# Design review: a minibinder against a TlpA family protein disulfide reductase

A phenylalanine on a target helix sat at the heart of this site, between an open strand edge and several positively charged side chains. The target was a TlpA family protein disulfide reductase from Acidobacteriota, and the binder had 75 residues. Every structure and binding effect described here was computed, not measured.

Target: MKTLATAAFLTAILTLSLSAQSSVPVGSAAPAFSGVSMDGIQIDLDDLRGSVVVLTFWSTRCSICHTEMPKVNSLVGDYDRRKVAFLSLTMENSEKINSYLRRNRLASEILPDSFGVVLKYADRGSNGVINMGFPAYFVIDKDGIVQHRSSGYDKTPQVAAAIDELVTR

Starting binder: MEKKLTLRFVHGDEEDPDAVIVIVDITPRQEGEEFSVKMDKFSGRNPDDEDKREMKSYLKALAKDREVMKMLLSI

Folding the sequences together gives this model.
């Protein structure tokens, strides 16, 4: 009888990384919010059930946003507005946004005064740090569930892929 | 009583020089209506007077949002 060869196992390092956890992970319900758009439209996220919803969190002082928001405008033009709602949310007030819009175009519905909504969607770390990278994208399915999130440079192809997946369901 | 929060807004990359970092001390006074706002430093730039005024305005509006305040105080 030959003794069983004991394979040397590297100890599996089970690291329960408690690095800053996403407060709104993929698969979670999108936090509720409401507000009035720059066009005076009352928007309530819960009223958008049955549509795919794309949230873009941005700021006029964000240099990456200046490069990326024209690409978001192209996305808005690619989809049926009855099937996909595009919302751009900012902490800034309407006066600041009006000044920005004199030289810039945004095709999405714009929600100013959204600091509370930014904080609902931001990542929350165990050390009390609240963090969001701008631009931040959330793609919400017809049932109000977050199915994609990303932030920063060159993410609009991934946003488009998420929309395409969710509109056919 | 006192709650210290660090608000960090970045442009997708932690090394982005345009990141805004604000330290907020939430100190309720009568019925939790007043806040002391303290901006410590900005990553990538120092805050100007407009940054300080904007953050003060944001925090004043936030103080009226009971749902968000409850969330912040539970962290």
């Amino acid at each position: 009888m030959k003794t069983l060869a004991t394979a040397a196992f590297l100890t599996a390092i089970l690291t329960l990384s408690l690095s800053a956890q996403s407060s709104v992970p993929v698969g979670s319900a999108a936090p509720a919010f409401s507000g009035v758009s720059m066009d005076g439209i009352q928007i309530d996220l819960d009223d958008l059930r049955g549509s795919v919803v794309v949230l873009t969190f941005w700021s006029t002082r964000c240099s990456i946003c200046h490069t990326e928001m024209p690409k978001v405008n192209s996305l808005v033009g690619d989809y049926d507005r009855r099937k996909v709602a595009f919302l751009s949310l900012t902490m800034e007030n309407s006066e600041k946004i009006n000044s920005y819009l004199r030289r810039n175009r945004l095709a999405s519905e714009i929600l100013p005064d959204s600091f509370g909504v930014v904080l609902k969607y931001a990542d929350r770390g165990s050390n009390g740090v609240i963090n969001m990278g701008f631009p931040a994208y959330f793609v919400i399915d017809k049932d109000g569930i977050v199915q994609h999130r990303s932030s920063g440079y060159d993410k609009t192809p991934q946003v488009a892929a998420a929309i395409d997946e969710l509109v056919t369901r | 009583m006192e709650k210290k929060l660090t608000l960090r807004f970045v442009h997708g990359d932690e090394e982005d020089p345009d990141a805004v970092i604000v330290i907020v001390d939430i100190t309720p006074r009568q019925e939790g209506e007043e806040f002391s706002v303290k901006m410590d430093k900005f990553s990538g730039r120092n805050p100007d007077d407009e940054d300080k005024r904007e953050m003060k305005s944001y925090l004043k509006a936030l103080a009226k949002d009971r749902e968000v305040m409850k969330m912040l105080l539970s962290i």

The binder's first strand paired with target residues Ile130 to Phe134. Its helices covered the target's Phe115 and Leu119, while its acidic side chains met the target's Arg61, Lys96 and Lys120. Each variant was made from the current lead, initially the starting binder, and compared with it. Replacements carried forward only when a variant became the lead.

## The paired strand and its flanks

Changing arginine 8 to lysine and glutamate 50 to glutamine was predicted to be harmful. Lysine kept the backbone pairing but lost arginine's packing against target Val129 and Asn131, while neutral glutamine gave up salt bridges to target Arg61 and Lys96.

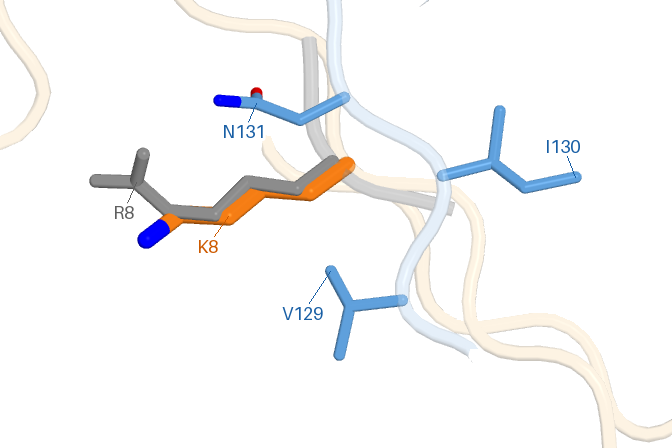
Arginine 8 to lysine, with the old side chain gray, the new one orange, and target Val129, Ile130 and Asn131 blue. Only one of the repeated predictions is pictured each time, with dashes for its possible hydrogen bonds; the text goes by what most predictions agree on, which may be fewer bonds.

With histidine 11 to isoleucine and methionine 55 to isoleucine, the modelled interface deteriorated. The binder shifted, position 11 moved from target Cys62 to Arg61, and binder Gly12 lost its backbone hydrogen bond to target Phe134, suggesting a frayed strand pairing.

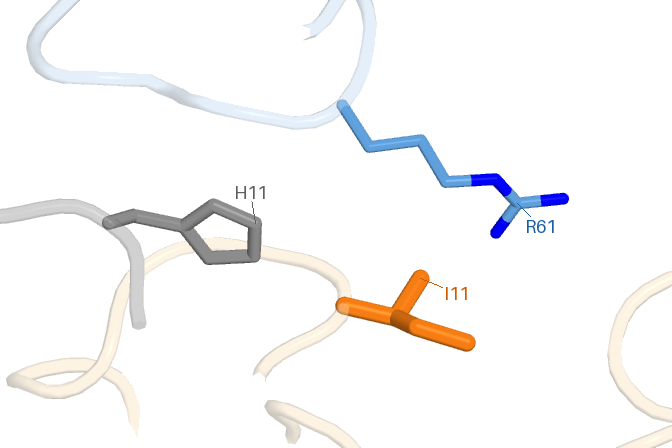
Histidine 11 to isoleucine near target Arg61, with the old binder superimposed on the new pose.

The calculation disfavored leucine 5 to phenylalanine with arginine 8 to alanine. Phenylalanine found no lasting partner. Alanine lost the contacts with target Val129 and Asn131 and the backbone bond to Met132, so arginine may have helped brace the strand.

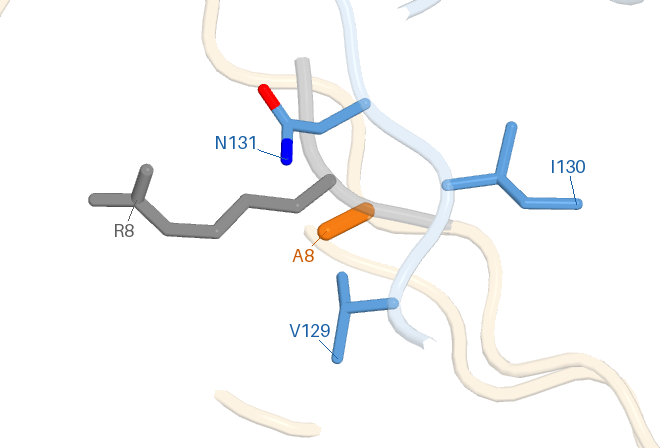
Arginine 8 to alanine beside target Val129, Ile130 and Asn131.

Arginine 45 to glutamate with isoleucine 75 to leucine greatly improved the modelled interface and became the current lead. The first removed a positive charge near target Arg61, and the second reached target Ile130 as well as Arg124. Relief of repulsion was a plausible cause, though neither replacement was tested alone.

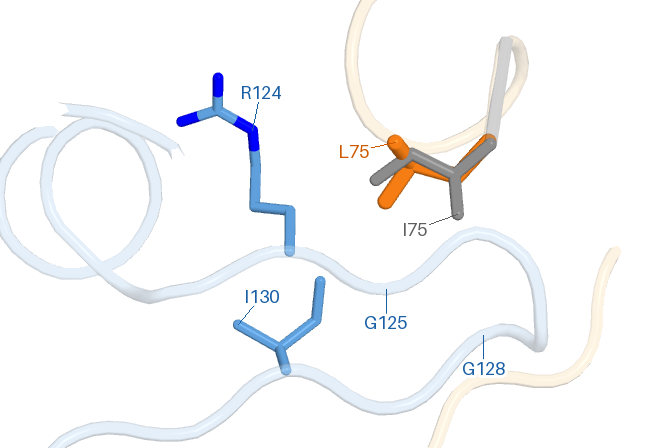
Isoleucine 75 to leucine among target Arg124, Gly125, Gly128 and Ile130.

Threonine 6 to valine with histidine 11 to lysine was predicted to be very harmful. Threonine had lain against target Val129 and histidine against Arg61 and Cys62, but this variant could not be placed reliably. Repulsion between lysine and target Arg61 therefore remained a conjecture.

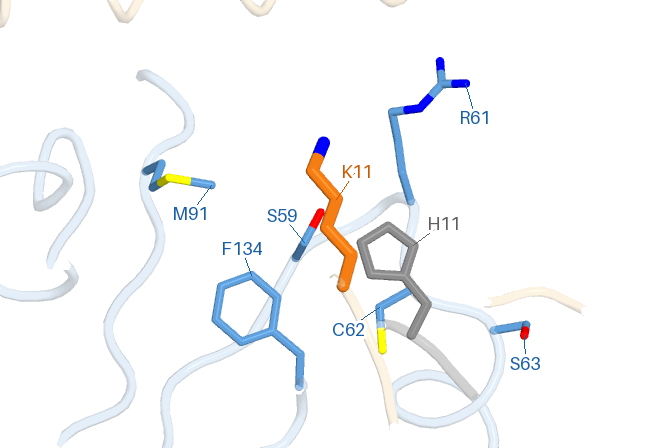
Histidine 11 to lysine, with target Ser59, Arg61, Cys62 and Phe134.

## The hydrophobic center

The modelled interface deteriorated sharply with phenylalanine 9 to leucine and leucine 62 to methionine. Methionine preserved the contacts with target Phe115 and Leu119. At position 9, leucine still touched target Met91 and Phe134 and added Met132, but no longer reached Phe115 or Val118, probably leaving the pocket underfilled.

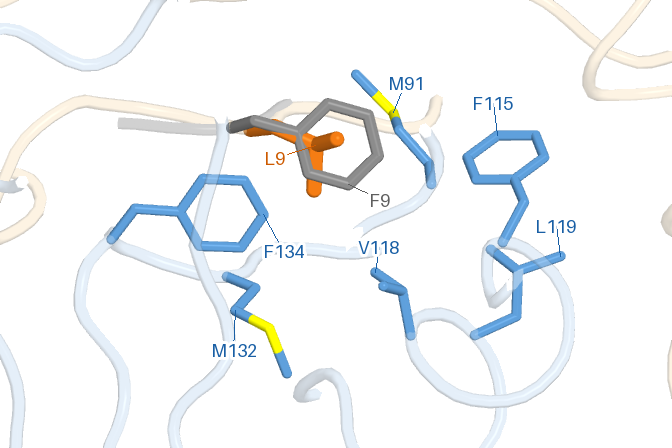
Phenylalanine 9 to leucine among target Met91, Phe115, Val118, Met132 and Phe134.

Combining arginine 8 to lysine with phenylalanine 9 to leucine was strongly disfavored by the calculation. Lysine lost a hydrogen bond to target Asn131, and leucine again fell short of target Phe115 and Val118. Two large setbacks sharing one replacement pointed to a need for the aromatic ring.

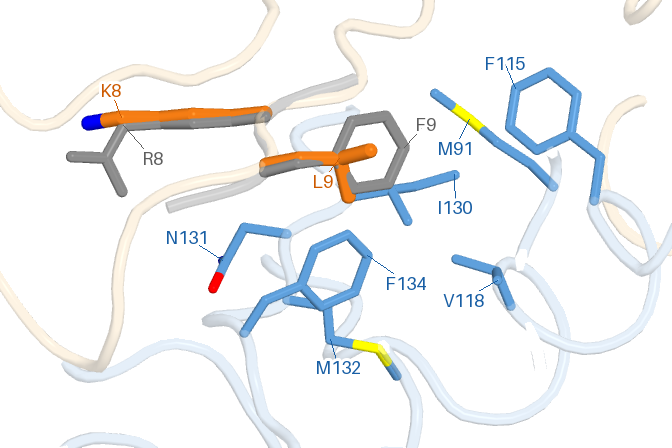
Phenylalanine 9 to leucine and arginine 8 to lysine, with target Phe115, Val118, Asn131 and Phe134.

## The charged rim and the helices

Lysine 38 to glutamate with glutamate 54 to aspartate was predicted to be very helpful, and this variant became the current lead. Position 38 made no steady target contact in either form, and the shorter aspartate kept the salt bridge to target Lys96. Binder His11 gained contacts with target Ser59 and Phe134, and binder Asp48 regained a bridge to target Arg61. Better seating or a more negative binder could have explained the gain.

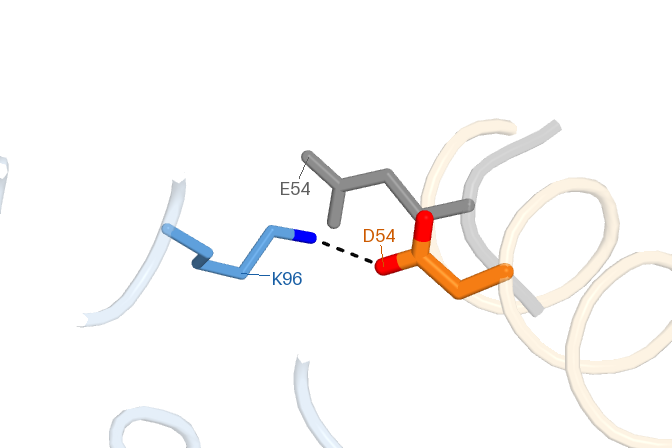
Glutamate 54 to aspartate beside target Lys96.

Aspartate 48 to asparagine with leucine 75 to isoleucine was predicted to be harmless. A salt bridge to target Arg61 and a contact with target Ile130 disappeared, while the binder's strand gained contacts with target Gly128. Neither lost interaction appeared essential.

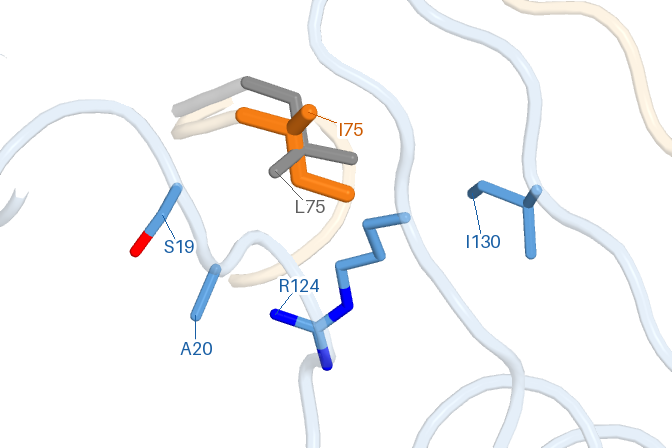
Leucine 75 to isoleucine near target Arg124 and Ile130.

After aspartate 54 to glutamate and lysine 70 to glutamate, the modelled interface deteriorated greatly. Position 54 still bridged to target Lys96 and position 70 stayed off the interface, but binder Phe9 lost target Val118 and Leu119, and binder His11 lost target Ser59. This suggested that the shorter acid mattered more than overall charge, although position 54 was never changed alone.

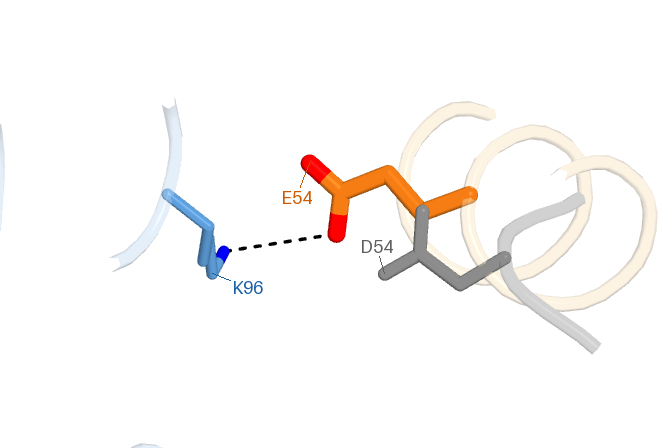
Aspartate 54 to glutamate beside target Lys96.

The calculation was indifferent to glutamate 50 to arginine with leucine 62 to isoleucine. Arginine gave up the bridge to target Lys96 and sat near the like-charged Arg61, while isoleucine kept target Phe115 but lost Leu119. Binder Leu72 picked up that leucine, yet the contacts did not explain why the charge reversal was tolerated.

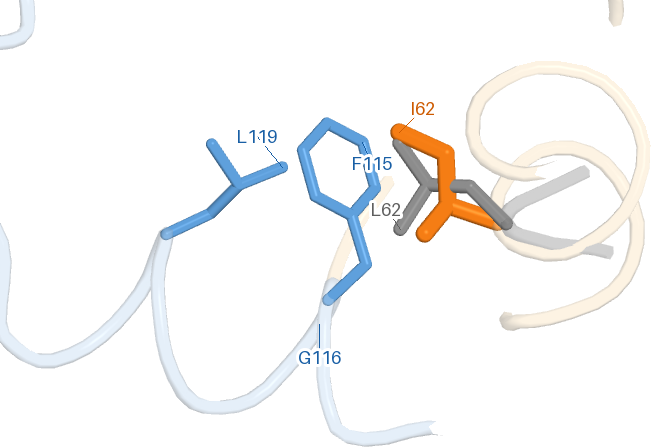
Leucine 62 to isoleucine beside target Phe115, Gly116 and Leu119.

Glutamate 50 to histidine with leucine 75 to asparagine left the modelled interface about as good as before. Neither new side chain held on to the target, so the former contacts with its Lys96, Arg124 and Ile130 looked dispensable at these positions.

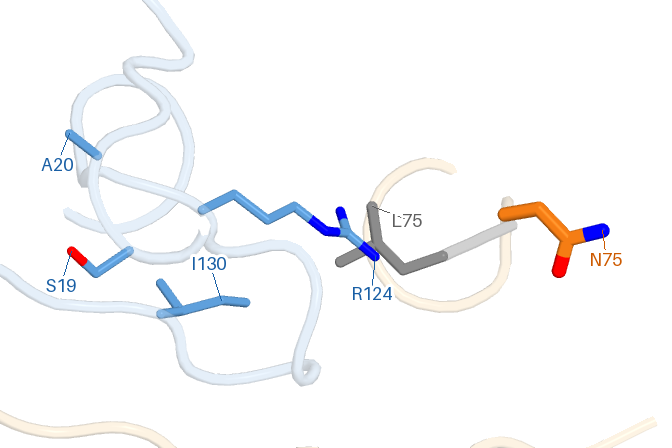
Leucine 75 to asparagine near target Arg124 and Ile130.

## The cysteine loop and neighboring surfaces

Replacing histidine 11 with phenylalanine, alongside glutamate 15 to aspartate, was predicted to be harmless. The new ring traded a hydrogen bond to target Ser59 for broader packing that included Met91, perhaps an even exchange. Position 15 remained without a stable partner.

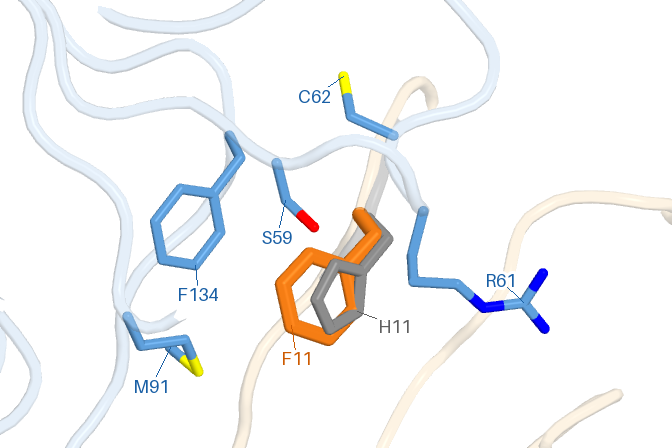
Histidine 11 to phenylalanine among target Ser59, Arg61, Cys62, Met91 and Phe134.

Glycine 12 to alanine with leucine 72 to phenylalanine was disfavored by the calculation. Both added packing, alanine against target Gly133, Phe134 and Ser151, and phenylalanine against target Leu119 and Ile130. However, binder Phe9 lost target Leu119, and binder His11 lost target Ser59 and Arg61. The extra bulk may have displaced better contacts.

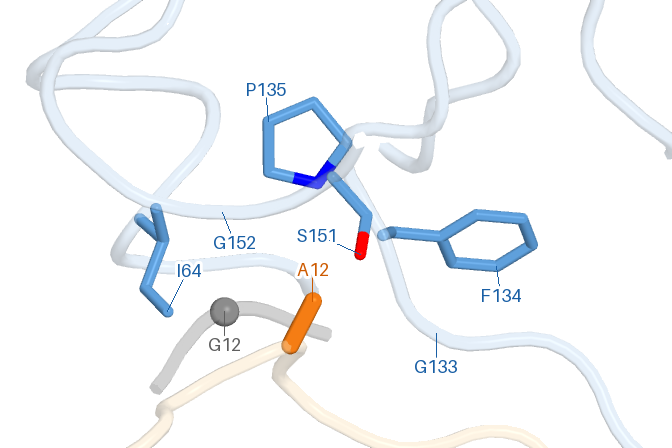
Glycine 12 to alanine near target Gly133, Phe134 and Ser151, with the old binder superimposed on the new pose.

Tyrosine 58 to tryptophan with leucine 62 to valine made little difference to the prediction. Tryptophan retained target Met91, Glu92 and Phe115 and added a hydrogen bond to the Met91 backbone, while valine kept target Phe115 but lost Leu119. Each may have been tolerated, or their effects may have cancelled.

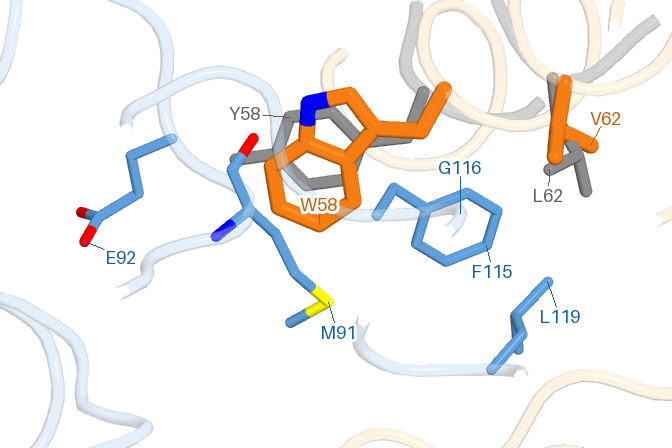
Tyrosine 58 to tryptophan and leucine 62 to valine, with target Met91, Glu92, Phe115 and Leu119.

Aspartate 48 to glutamate with glutamate 50 to glutamine was neither favored nor disfavored by the calculation. The longer acid still paired with target Arg61, whereas glutamine only grazed target Lys96. Tolerance of glutamine here hinted that binder Lys8 had caused the first variant's setback, though the lead had since changed.

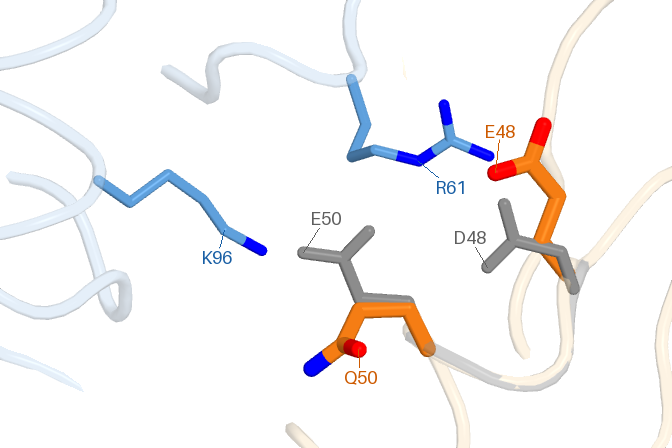
Aspartate 48 to glutamate and glutamate 50 to glutamine, with target Arg61 and Lys96.

With histidine 11 to phenylalanine and serine 74 to alanine, the modelled interface held steady. Phenylalanine again spread over the target's Cys62 loop, Met91 and Phe134 at the cost of the Ser59 hydrogen bond, and binder Arg8 again lost its bond to target Asn131. Position 74 had no lasting contact before or after.

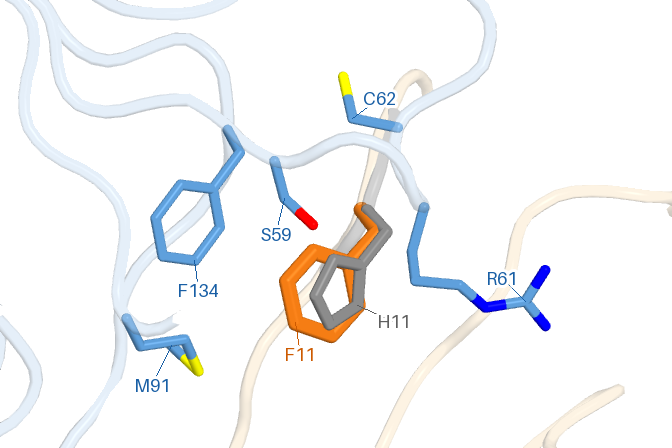
Histidine 11 to phenylalanine beside target Ser59, Arg61, Cys62, Met91 and Phe134.

## The interface as a whole

The best design combined lysine 38 to glutamate, arginine 45 to glutamate, glutamate 54 to aspartate and isoleucine 75 to leucine. The calculation strongly favored it over the start and modelled its interface with confidence.

Final binder: MEKKLTLRFVHGDEEDPDAVIVIVDITPRQEGEEFSVEMDKFSGENPDDEDKRDMKSYLKALAKDREVMKMLLSL

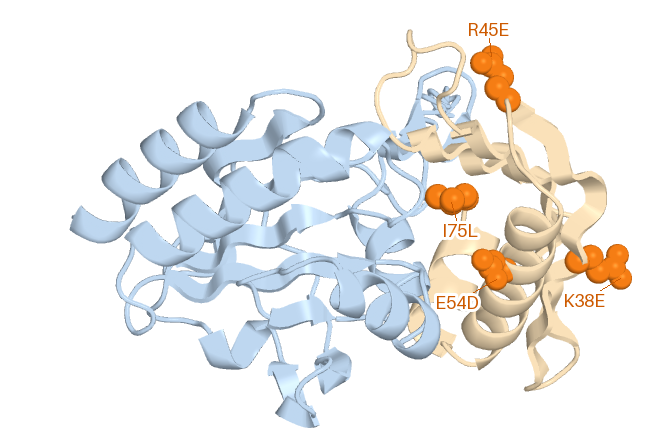
The final complex, with the target pale blue, the binder pale orange and the side chains that differ from the start as orange spheres.

The predictions favored a binder strand, spanning positions 6 to 12, whose backbone paired with target Ile130, Met132 and Phe134. Along it they preferred arginine at 8, phenylalanine filling the pocket at 9, histidine or phenylalanine at 11, and probably glycine at 12.

On the binder's helices, the favored designs covered target Phe115 and Leu119 with an aromatic residue at 58 and hydrophobic side chains at 55, 59, 62, 68 and 71. Acids at 51, 54 and 67 met target Arg61, Lys96 and Lys120 respectively, with aspartate preferred at 54. Binder positions 48, 50 and 75 were forgiving.

Because replacements came in pairs, individual preferences remained inferences. With that caution, the predictions argued against shortening binder Arg8 or Phe9, placing isoleucine or lysine at 11, keeping arginine at 45 near target Arg61, or enlarging positions 12 and 72 together.